# Fitting a minibinder to aspartate kinase

A tryptophan presents its broad ring from a helix of our target, aspartate kinase from Bacteroidota. It is part of the site covered by a 64-residue minibinder.

Target: MITIPQAVETIIKEQPFISEALAEGLINVSALARKIKPDIEKILMKEIKHGAIVMALNRLNPQVEISLNRGIDKMISMLGDIIVRSDLSDYTYKNSDTLIQCHSKVFEMIAPHQDTFYTLVRGVHESNLVISSLHTNLVDEYFTHEVLHLKKENLSAITLKLHESNTQVPGFYYYILKAIAWEGINIAEVISTSYEFTVLVNDEDVDRAFSVLNKLRKKK

Starting binder: GFSLRLDDPSDDPEEYYDYLSGLLREAIATRDDPNQSPEARQDSQNMIDILLAVLVRVAHRITQ

Predicted complex (target, then binder):
Amino acid sequence: MITIPQAVETIIKEQPFISEALAEGLINVSALARKIKPDIEKILMKEIKHGAIVMALNRLNPQVEISLNRGIDKMISMLGDIIVRSDLSDYTYKNSDTLIQCHSKVFEMIAPHQDTFYTLVRGVHESNLVISSLHTNLVDEYFTHEVLHLKKENLSAITLKLHESNTQVPGFYYYILKAIAWEGINIAEVISTSYEFTVLVNDEDVDRAFSVLNKLRKKK
Amino acid sequence: GFSLRLDDPSDDPEEYYDYLSGLLREAIATRDDPNQSPEARQDSQNMIDILLAVLVRVAHRITQ
């Protein structure tokens, strides 16, 4: 029941990024075999030759690639509108006990301006605020005592509306980001909610990024 | 929801790879932590997929 190929497949499938990188031919198979060898030997409870692990890795699994492609095609057929917002500024602040109060004050001031782009995402150590550049004076005023780590200007947001069924399709975000990144477009930030996926790029790149994403949608 | 800062802080592709790899390790740790909410774990999986797409590009540039 427990063969060398089965043990290798188990370890690799439990780590999706390794499986995808291996399928793309971007991992040194011999180096990977050395790295996983102790885990393989624990599973099989015996010493295993390096070359047997290499052979098992080389045979891994066109079936995963086929399944991912079918799910991706279905999700692409369900994509909604693409919305572009330009002239955005992106602030990165160190997390603090007072940061949320600053955000609340800015949000209250911009609430009457119905079309104002405003997002806040709190990470472990830092928070990101993206806002229309028309209102950066509010951020500067209310965040005066907060620690600013980074500010970027002249950004555009491209938002994909995700279908309401909101399936967790393996590889969908990989597929989307691969299309943009391989065109040589710098991606400043990605923001995702349950029904929207947003990519921030420099203003000068927005036309190319939109064209890439629109071509993906038109294939449906 | 989540956000990921993906801009390259330097001209060194190996340093950028190390930065993205750090984010990836954190996302994997969160996805695999059973004490995290189902939403946080799903967000982490989505972040993993995004980071892998960018890392594949950066790794290709390093090997040129």
């Amino acid at each position: 029941m427990i063969t060398i190929p089965q043990a290798v497949e188990t370890i690799i499938k439990e780590q999706p990024f390794i499986s995808e990188a291996l399928a793309e031919g971007l991992i040194n198979v011999s180096a990977l075999a050395r790295k996983i060898k102790p885990d393989i030997e624990k599973i099989l409870m015996k010493e295993i030759k390096h070359g047997a692990i290499v052979m098992a890795l080389n045979r891994l699994n066109p079936q995963v690639e086929i399944s991912l492609n079918r799910g991706i095609d279905k999700m692409i057929s369900m994509l909604g509108d693409i919305i572009v917002r330009s002239d955005l500024s992106d602030y990165t602040y160190k997390n603090s006990d007072t940061l949320i109060q600053c955000h609340s004050k800015v949000f209250e001031m911009i609430a009457p301006h119905q079309d104002t782009f405003y997002t806040l995402v709190r990470g472990v150590h830092e928070s990101n605020l993206v806002i229309s550049s028309l209102h950066t004076n509010l951020v500067d005023e209310y965040f005066t005592h907060e620690v600013l780590h980074l500010k970027k200007e002249n950004l555009s947001a491209i938002t994909l509306k995700l279908h309401e069924s909101n399936t967790q399709v393996p590889g969908f975000y990989y597929y989307i980001l691969k299309a943009i990144a391989w065109e040589g477009i710098n991606i400043a930030e990605v923001i995702s909610t349950s029904y929207e996926f947003t990519v921030l790029v420099n203003d000068e790149d927005v036309d190319r990024a939109f064209s890439v994403l629109n071509k993906l949608r038109k294939k449906k | 929801g989540f956000s990921l800062r993906l801009d390259d802080p330097s001209d060194d592709p190996e340093e950028y790879y190390d930065y993205l790899s750090g984010l990836l390790r954190e996302a994997i740790a969160t996805r695999d932590d059973p004490n995290q909410s189902p939403e946080a774990r799903q967000d982490s999986q989505n972040m993993i997929d995004i980071l892998l797409a960018v890392l594949v590009r950066v790794a290709h540039r390093i090997t040129q």

That tryptophan is Trp182. The binder's second helix runs past it, its first helix meets target Phe17, and its short strand pairs with a target strand. Nothing here has been measured: all structures and effects on binding are computed.

Every swap is in the binder, and contact partners are the target's. Each variant is compared with the reference, the best design so far, which is at first the starting binder.

## The second helix

What follows from changing glycine 1 to serine and leucine 52 to phenylalanine? The glycine grazes Ser192 and Thr193; the leucine rests against Phe17, Glu20 and Tyr174.

Prediction: Affinity is expected to hold steady, and the reference stays. Serine settles against Thr193, while phenylalanine only brushes Tyr174, so its larger ring apparently buys no extra packing.

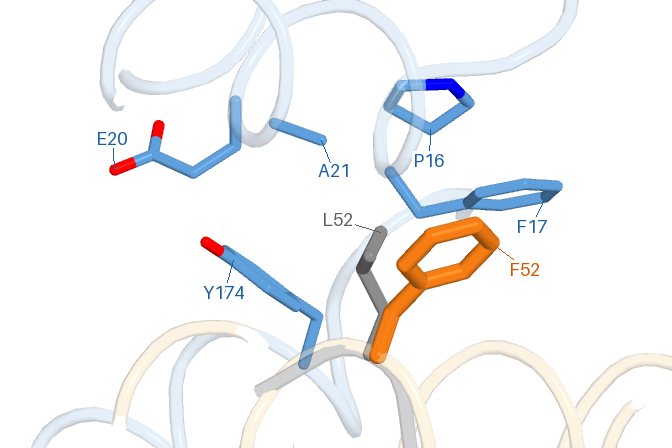
Leucine 52 (gray, old) to phenylalanine (orange, new), with target Phe17, Glu20 and Tyr174 in blue. Only one of the repeated predictions is pictured each time, with dashes for its possible hydrogen bonds; only those that persist from model to model count as bonds in the text.

Binder Arg57 hydrogen-bonds to the backbone of Ala181. What if we change arginine 57 to isoleucine?

Prediction: Modelled binding is about the same, so arginine stays. Isoleucine lies against Ala181 and Trp182, perhaps trading the hydrogen bond for nonpolar contact of similar worth.

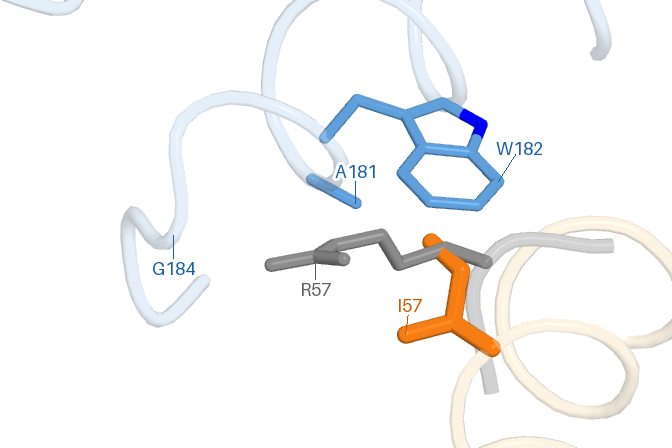
Arginine 57 to isoleucine, beside target Ala181 and Trp182.

Binder Asp49 sits near Glu20, another negative charge. How does aspartate 49 to glutamate fare?

Prediction: This swap is predicted to boost binding and gives the new reference. Glutamate hydrogen-bonds to the backbone from Gly171 through Tyr174 and nestles against Gly171, Tyr173 and Tyr174; binder Val56 also gains contact with Trp182. The extra methylene probably lets the carboxylate reach the free amide groups at the start of this target helix.

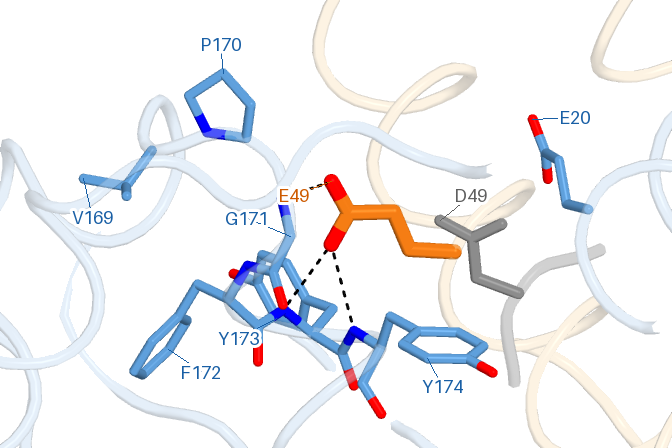
Aspartate 49 to glutamate, with target Glu20 and Gly171 through Tyr174.

Suppose we combine serine 21 to leucine, glutamine 42 to threonine, leucine 55 to tyrosine and arginine 57 to phenylalanine. The serine has no stable partner, the glutamine bonds to the Thr167 backbone and touches Gln168, the leucine meets Phe17, and the arginine now leans on Trp182. What happens?

Prediction: The set is expected to reduce affinity and is dropped. Positions 21 and 55 contact Phe17 and position 57 keeps Trp182, but threonine only skims Gln168, and binder Val56 loses Trp182. The missing Thr167 bond may contribute, though no swap is isolated.

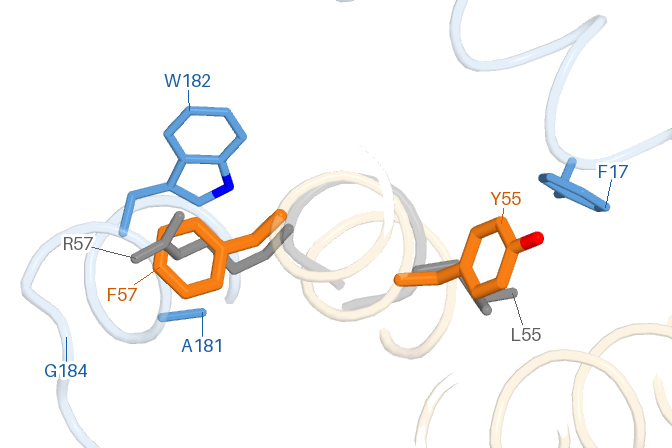
Arginine 57 to phenylalanine and leucine 55 to tyrosine, with target Trp182 and Phe17.

## The strand, its loop and the neighboring helices

Binder Phe2 lies against Ser192 and pairs with its backbone; binder Asp7 pairs with Ala188 and forms a salt bridge with Lys152. What about phenylalanine 2 to arginine with aspartate 7 to asparagine?

Prediction: The pair is predicted to diminish binding greatly, and the reference stands. The binder cannot be placed reliably, so new contacts are unknown. Losing the ring, the negative charge or both could be responsible.

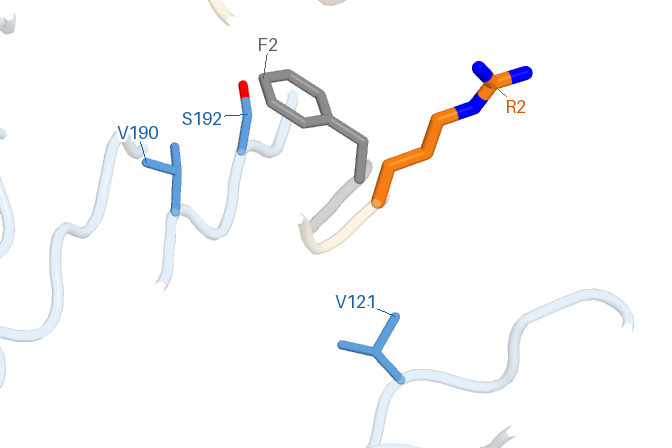
Phenylalanine 2 to arginine, near target Val121, Val190 and Ser192.

Now take phenylalanine 2 to valine, arginine 5 to glutamate, leucine 24 to glycine and leucine 52 to valine. The phenylalanine meets Ser192, the arginine grazes a patch including Glu126 and Glu189, and both leucines touch Phe17, the latter also Tyr174. Which way does binding go?

Prediction: These swaps are expected to reduce affinity sharply and are discarded. No trustworthy arrangement emerges. Plausibly, an acid near acids and the loss of nonpolar bulk add up, and glycine may also loosen the first helix.

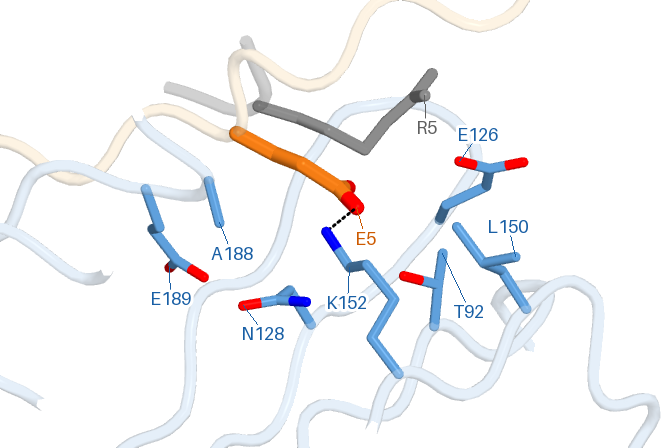
Arginine 5 to glutamate, near target Glu126, Leu150 and Glu189.

Binder Leu6 touches Ile187 and pairs with the Ala188 backbone, while binder Leu52 meets Phe17 and Tyr174. What do leucine 6 to isoleucine and leucine 52 to valine do?

Prediction: Computed affinity hardly moves, so both leucines remain. Isoleucine preserves the loop's contacts, and valine just brushes Phe17. This suggests that valine 52 alone does not explain the previous loss.

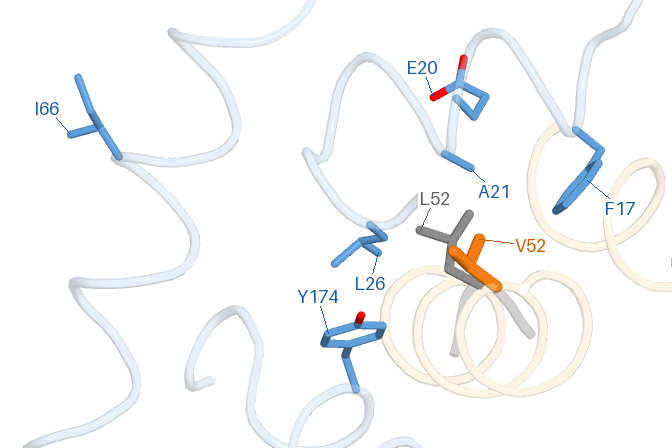
Leucine 52 to valine, with target Phe17, Glu20 and Tyr174.

Binder Ile28 rests on Pro16, and binder Ala53 sits among Tyr174, Leu177 and Lys178. What comes of isoleucine 28 to arginine plus alanine 53 to isoleucine?

Prediction: The variant is predicted to diminish binding and is set aside. Arginine makes salt bridges with Glu20 and Glu24, and isoleucine keeps alanine's neighbors. These contacts do not explain the loss, though crowding at position 53 is possible.

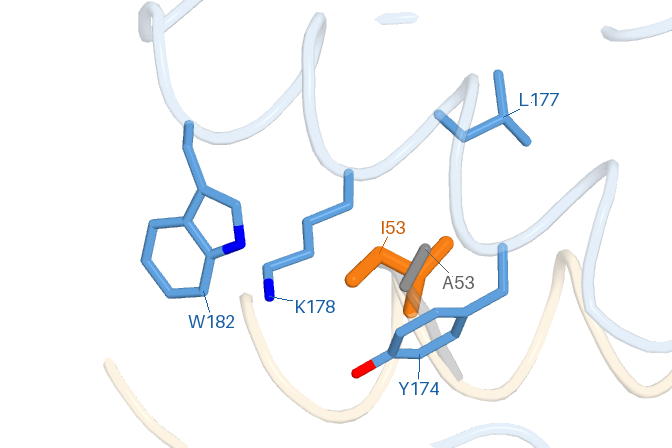
Alanine 53 to isoleucine, among target Tyr174, Leu177 and Lys178.

What would you expect from phenylalanine 2 to leucine and leucine 4 to valine? The original residues pair with the backbones of Ser192 and Val190, respectively.

Prediction: Together they are expected to reduce affinity greatly, and neither is kept. The backbone bonds survive, although binder Ala53 loses Lys178. Strand pairing seems insufficient by itself; side-chain size and shape may determine how the binder seats.

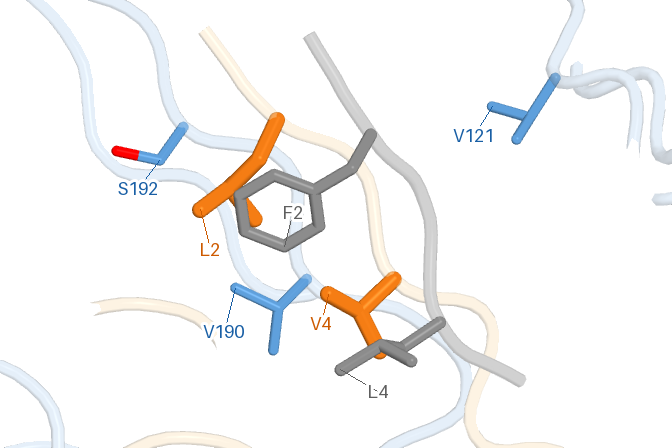
Phenylalanine 2 to leucine and leucine 4 to valine, by target Val121, Val190 and Ser192.

And aspartate 7 to glutamate alone? The aspartate touches Lys152 and Ala188, with a salt bridge to the first and a backbone bond to the second.

Prediction: Binding is predicted to stay level, and aspartate remains. Glutamate keeps both the bridge and the bond, so the flexible lysine apparently accepts either acid.

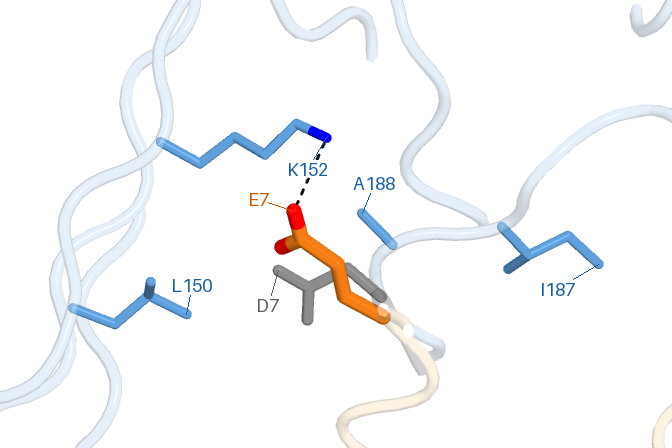
Aspartate 7 to glutamate, beside target Lys152 and Ala188.

## The second helix's far end and the loop

Binder Val56 touches Ala21, Leu26 and Trp182; binder Thr63 touches Asn28 and Ala31. How do valine 56 to glutamate and threonine 63 to glycine compare?

Prediction: The pair is expected to enhance affinity and becomes the reference. Glutamate lies against Phe17 and Trp182, hydrogen-bonds to Tyr174 and forms a salt bridge with Lys178, while glycine has no lasting contact. Among other shifts, binder Gln45 gains a hydrogen bond to Glu24. Glutamate's polar partners offer a likely explanation, but the swaps are not tested apart.

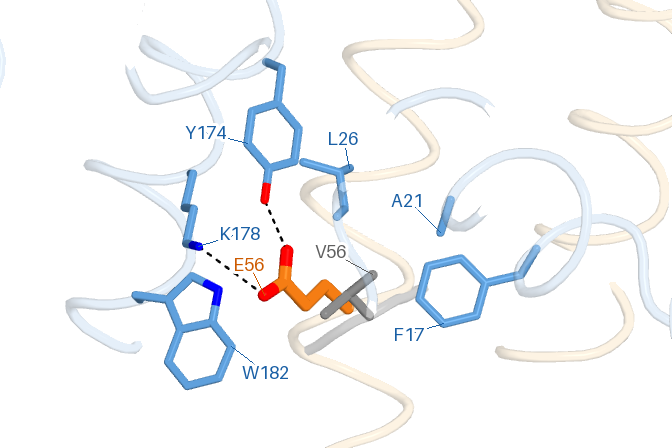
Valine 56 to glutamate, with target Phe17, Tyr174, Lys178 and Trp182.

Binder Arg5 now meets Asn128, and binder Asp7 still holds Lys152 and Ala188. What is the effect of arginine 5 to valine with aspartate 7 to alanine?

Prediction: This is predicted to diminish binding severely and is not adopted. Valine touches Asn128 and Glu189, but alanine makes neither the salt bridge nor the backbone bond, and binder Gln42 and Asn46 lose their bonds to Thr167. Both variants lacking an acid at position 7 fare badly, which suggests an anchoring role, though each carries another swap.

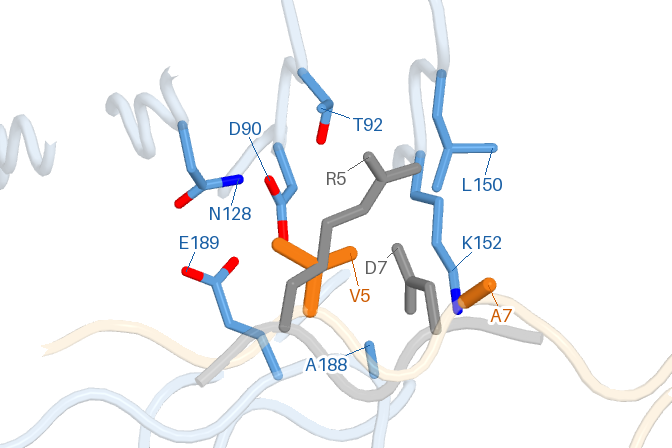
Arginine 5 to valine and aspartate 7 to alanine, near target Asn128, Lys152 and Glu189.

Consider aspartate 7 to glutamate, valine 54 to leucine, glutamate 56 to proline and arginine 57 to alanine. The original acids bridge to Lys152 and Lys178, the valine has no regular partner, and the arginine touches Ala181 and Trp182. Where does this variant land?

Prediction: It is expected to reduce affinity, so the reference holds. Positions 7 and 57 keep their main contacts, and leucine grazes Leu177, Ala181 and Ile187. Proline gives up the bonds to Tyr174 and Lys178 and, lacking an amide hydrogen, may distort the helix. It is a plausible but unproven cause.

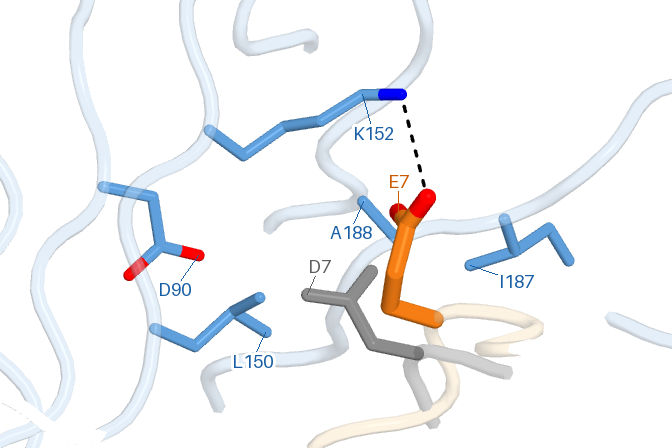
Aspartate 7 to glutamate, with target Lys152, Ile187 and Ala188.

What about aspartate 8 to tyrosine, alanine 59 to tryptophan, histidine 60 to tyrosine and glycine 63 to threonine? The aspartate and glycine make no persistent contact, the alanine skims Phe17, and the histidine rests on Trp182.

Prediction: The combination is predicted to boost binding and is carried forward as the reference. Tryptophan spreads over Phe17, Ile18, Leu32 and Lys35, tyrosine 60 keeps Trp182, and threonine reaches Lys35; tyrosine 8 finds no steady partner. Binder Tyr17 also gains a hydrogen bond to Gln15. Burying more nonpolar surface probably helps, although credit belongs to the whole set.

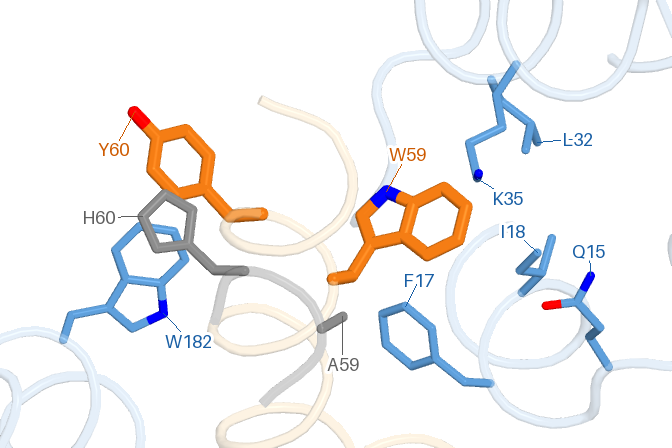
Alanine 59 to tryptophan and histidine 60 to tyrosine, with target Phe17, Leu32, Lys35 and Trp182.

## The first helix and the wider interface

Take tyrosine 17 to glutamine, arginine 25 to tyrosine, glutamate 56 to glutamine and arginine 57 to tryptophan. Beforehand, position 17 meets Gln15 and Phe17, position 25 touches Pro16, position 56 bonds to Tyr174 and Lys178, and position 57 leans on Trp182. Does affinity shift?

Prediction: Little change in affinity is expected, and the reference is retained. Contacts with Gln15 and Pro16 persist, and tryptophan covers Ala181, Trp182 and Gly184. Glutamine 56 loses the salt bridge but bonds to Tyr174 and the Leu26 backbone, so gains may offset losses.

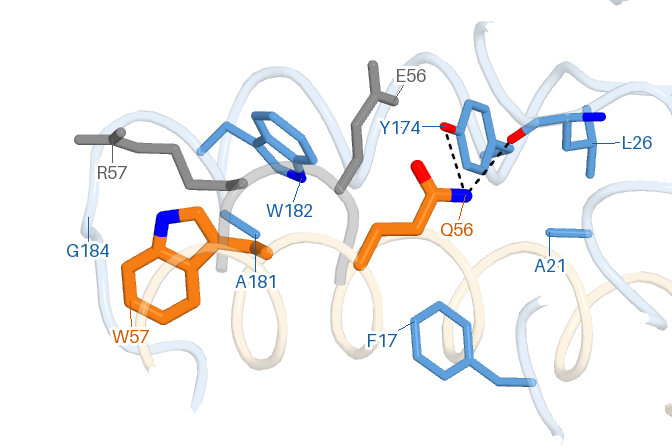
Glutamate 56 to glutamine and arginine 57 to tryptophan, near target Leu26, Tyr174 and Trp182.

What results from phenylalanine 2 to asparagine, aspartate 7 to glutamate, arginine 25 to asparagine and glutamate 49 to aspartate? The old residues engage, in order, Ser192, Lys152 with Ala188, Pro16, and the backbone from Gly171 through Tyr174.

Prediction: These swaps are predicted to diminish binding greatly and are left behind. Asparagine 25 keeps Pro16, but asparagine 2 retains only its backbone bond, glutamate 7 loses its bond to Ala188, and aspartate 49 hydrogen-bonds only to Gly171. Binder Trp59 also loses Leu32 and Lys35. Several anchors seem to loosen at once.

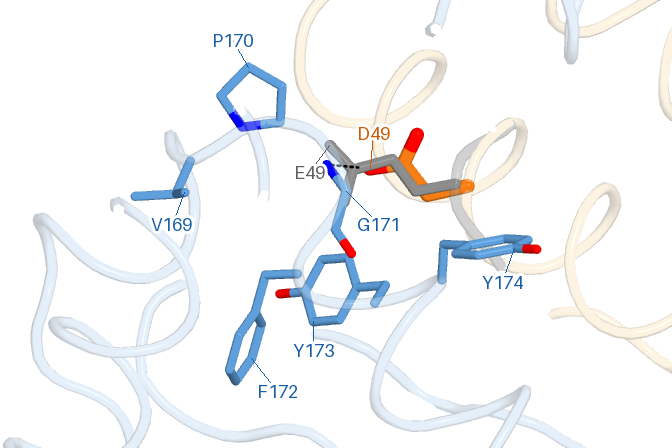
Glutamate 49 to aspartate, beside target Gly171 through Tyr174.

## The whole interface

The best design, predicted to bind far better than the start, differs from it at binder Tyr8, Glu49, Glu56, Trp59 and Tyr60.

Final binder: GFSLRLDYPSDDPEEYYDYLSGLLREAIATRDDPNQSPEARQDSQNMIEILLAVLERVWYRITQ

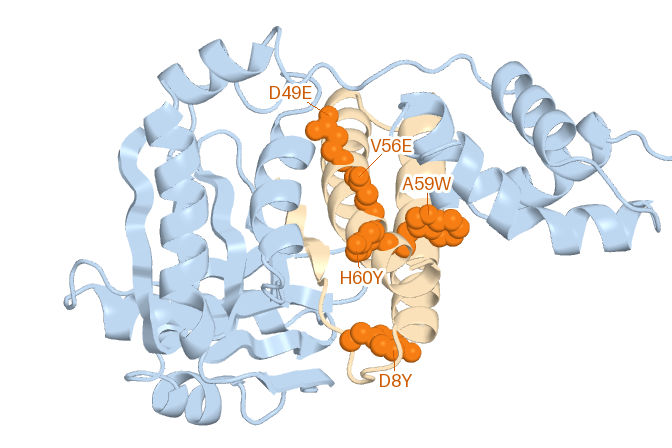
The final complex, with the target pale blue, the binder pale orange and side chains that differ from the start as orange spheres.

So what does this target want? The predictions most directly favor glutamate at binder position 49, long enough to cap the target helix at Gly171 through Tyr174. From combined swaps, they favor a paired strand retaining binder Phe2 and Leu4, an acid at position 7 facing Lys152, glutamate or glutamine at 56 reaching Tyr174, and aromatic rings at 59 and 60 against Phe17 and Trp182.

Binder positions 6, 52 and 57 tolerate some variety. The predictions disfavor variants that replace the ring at position 2, neutralize 7 or shorten 49 and, more tentatively, those that put bulk at 53 or proline in the second helix.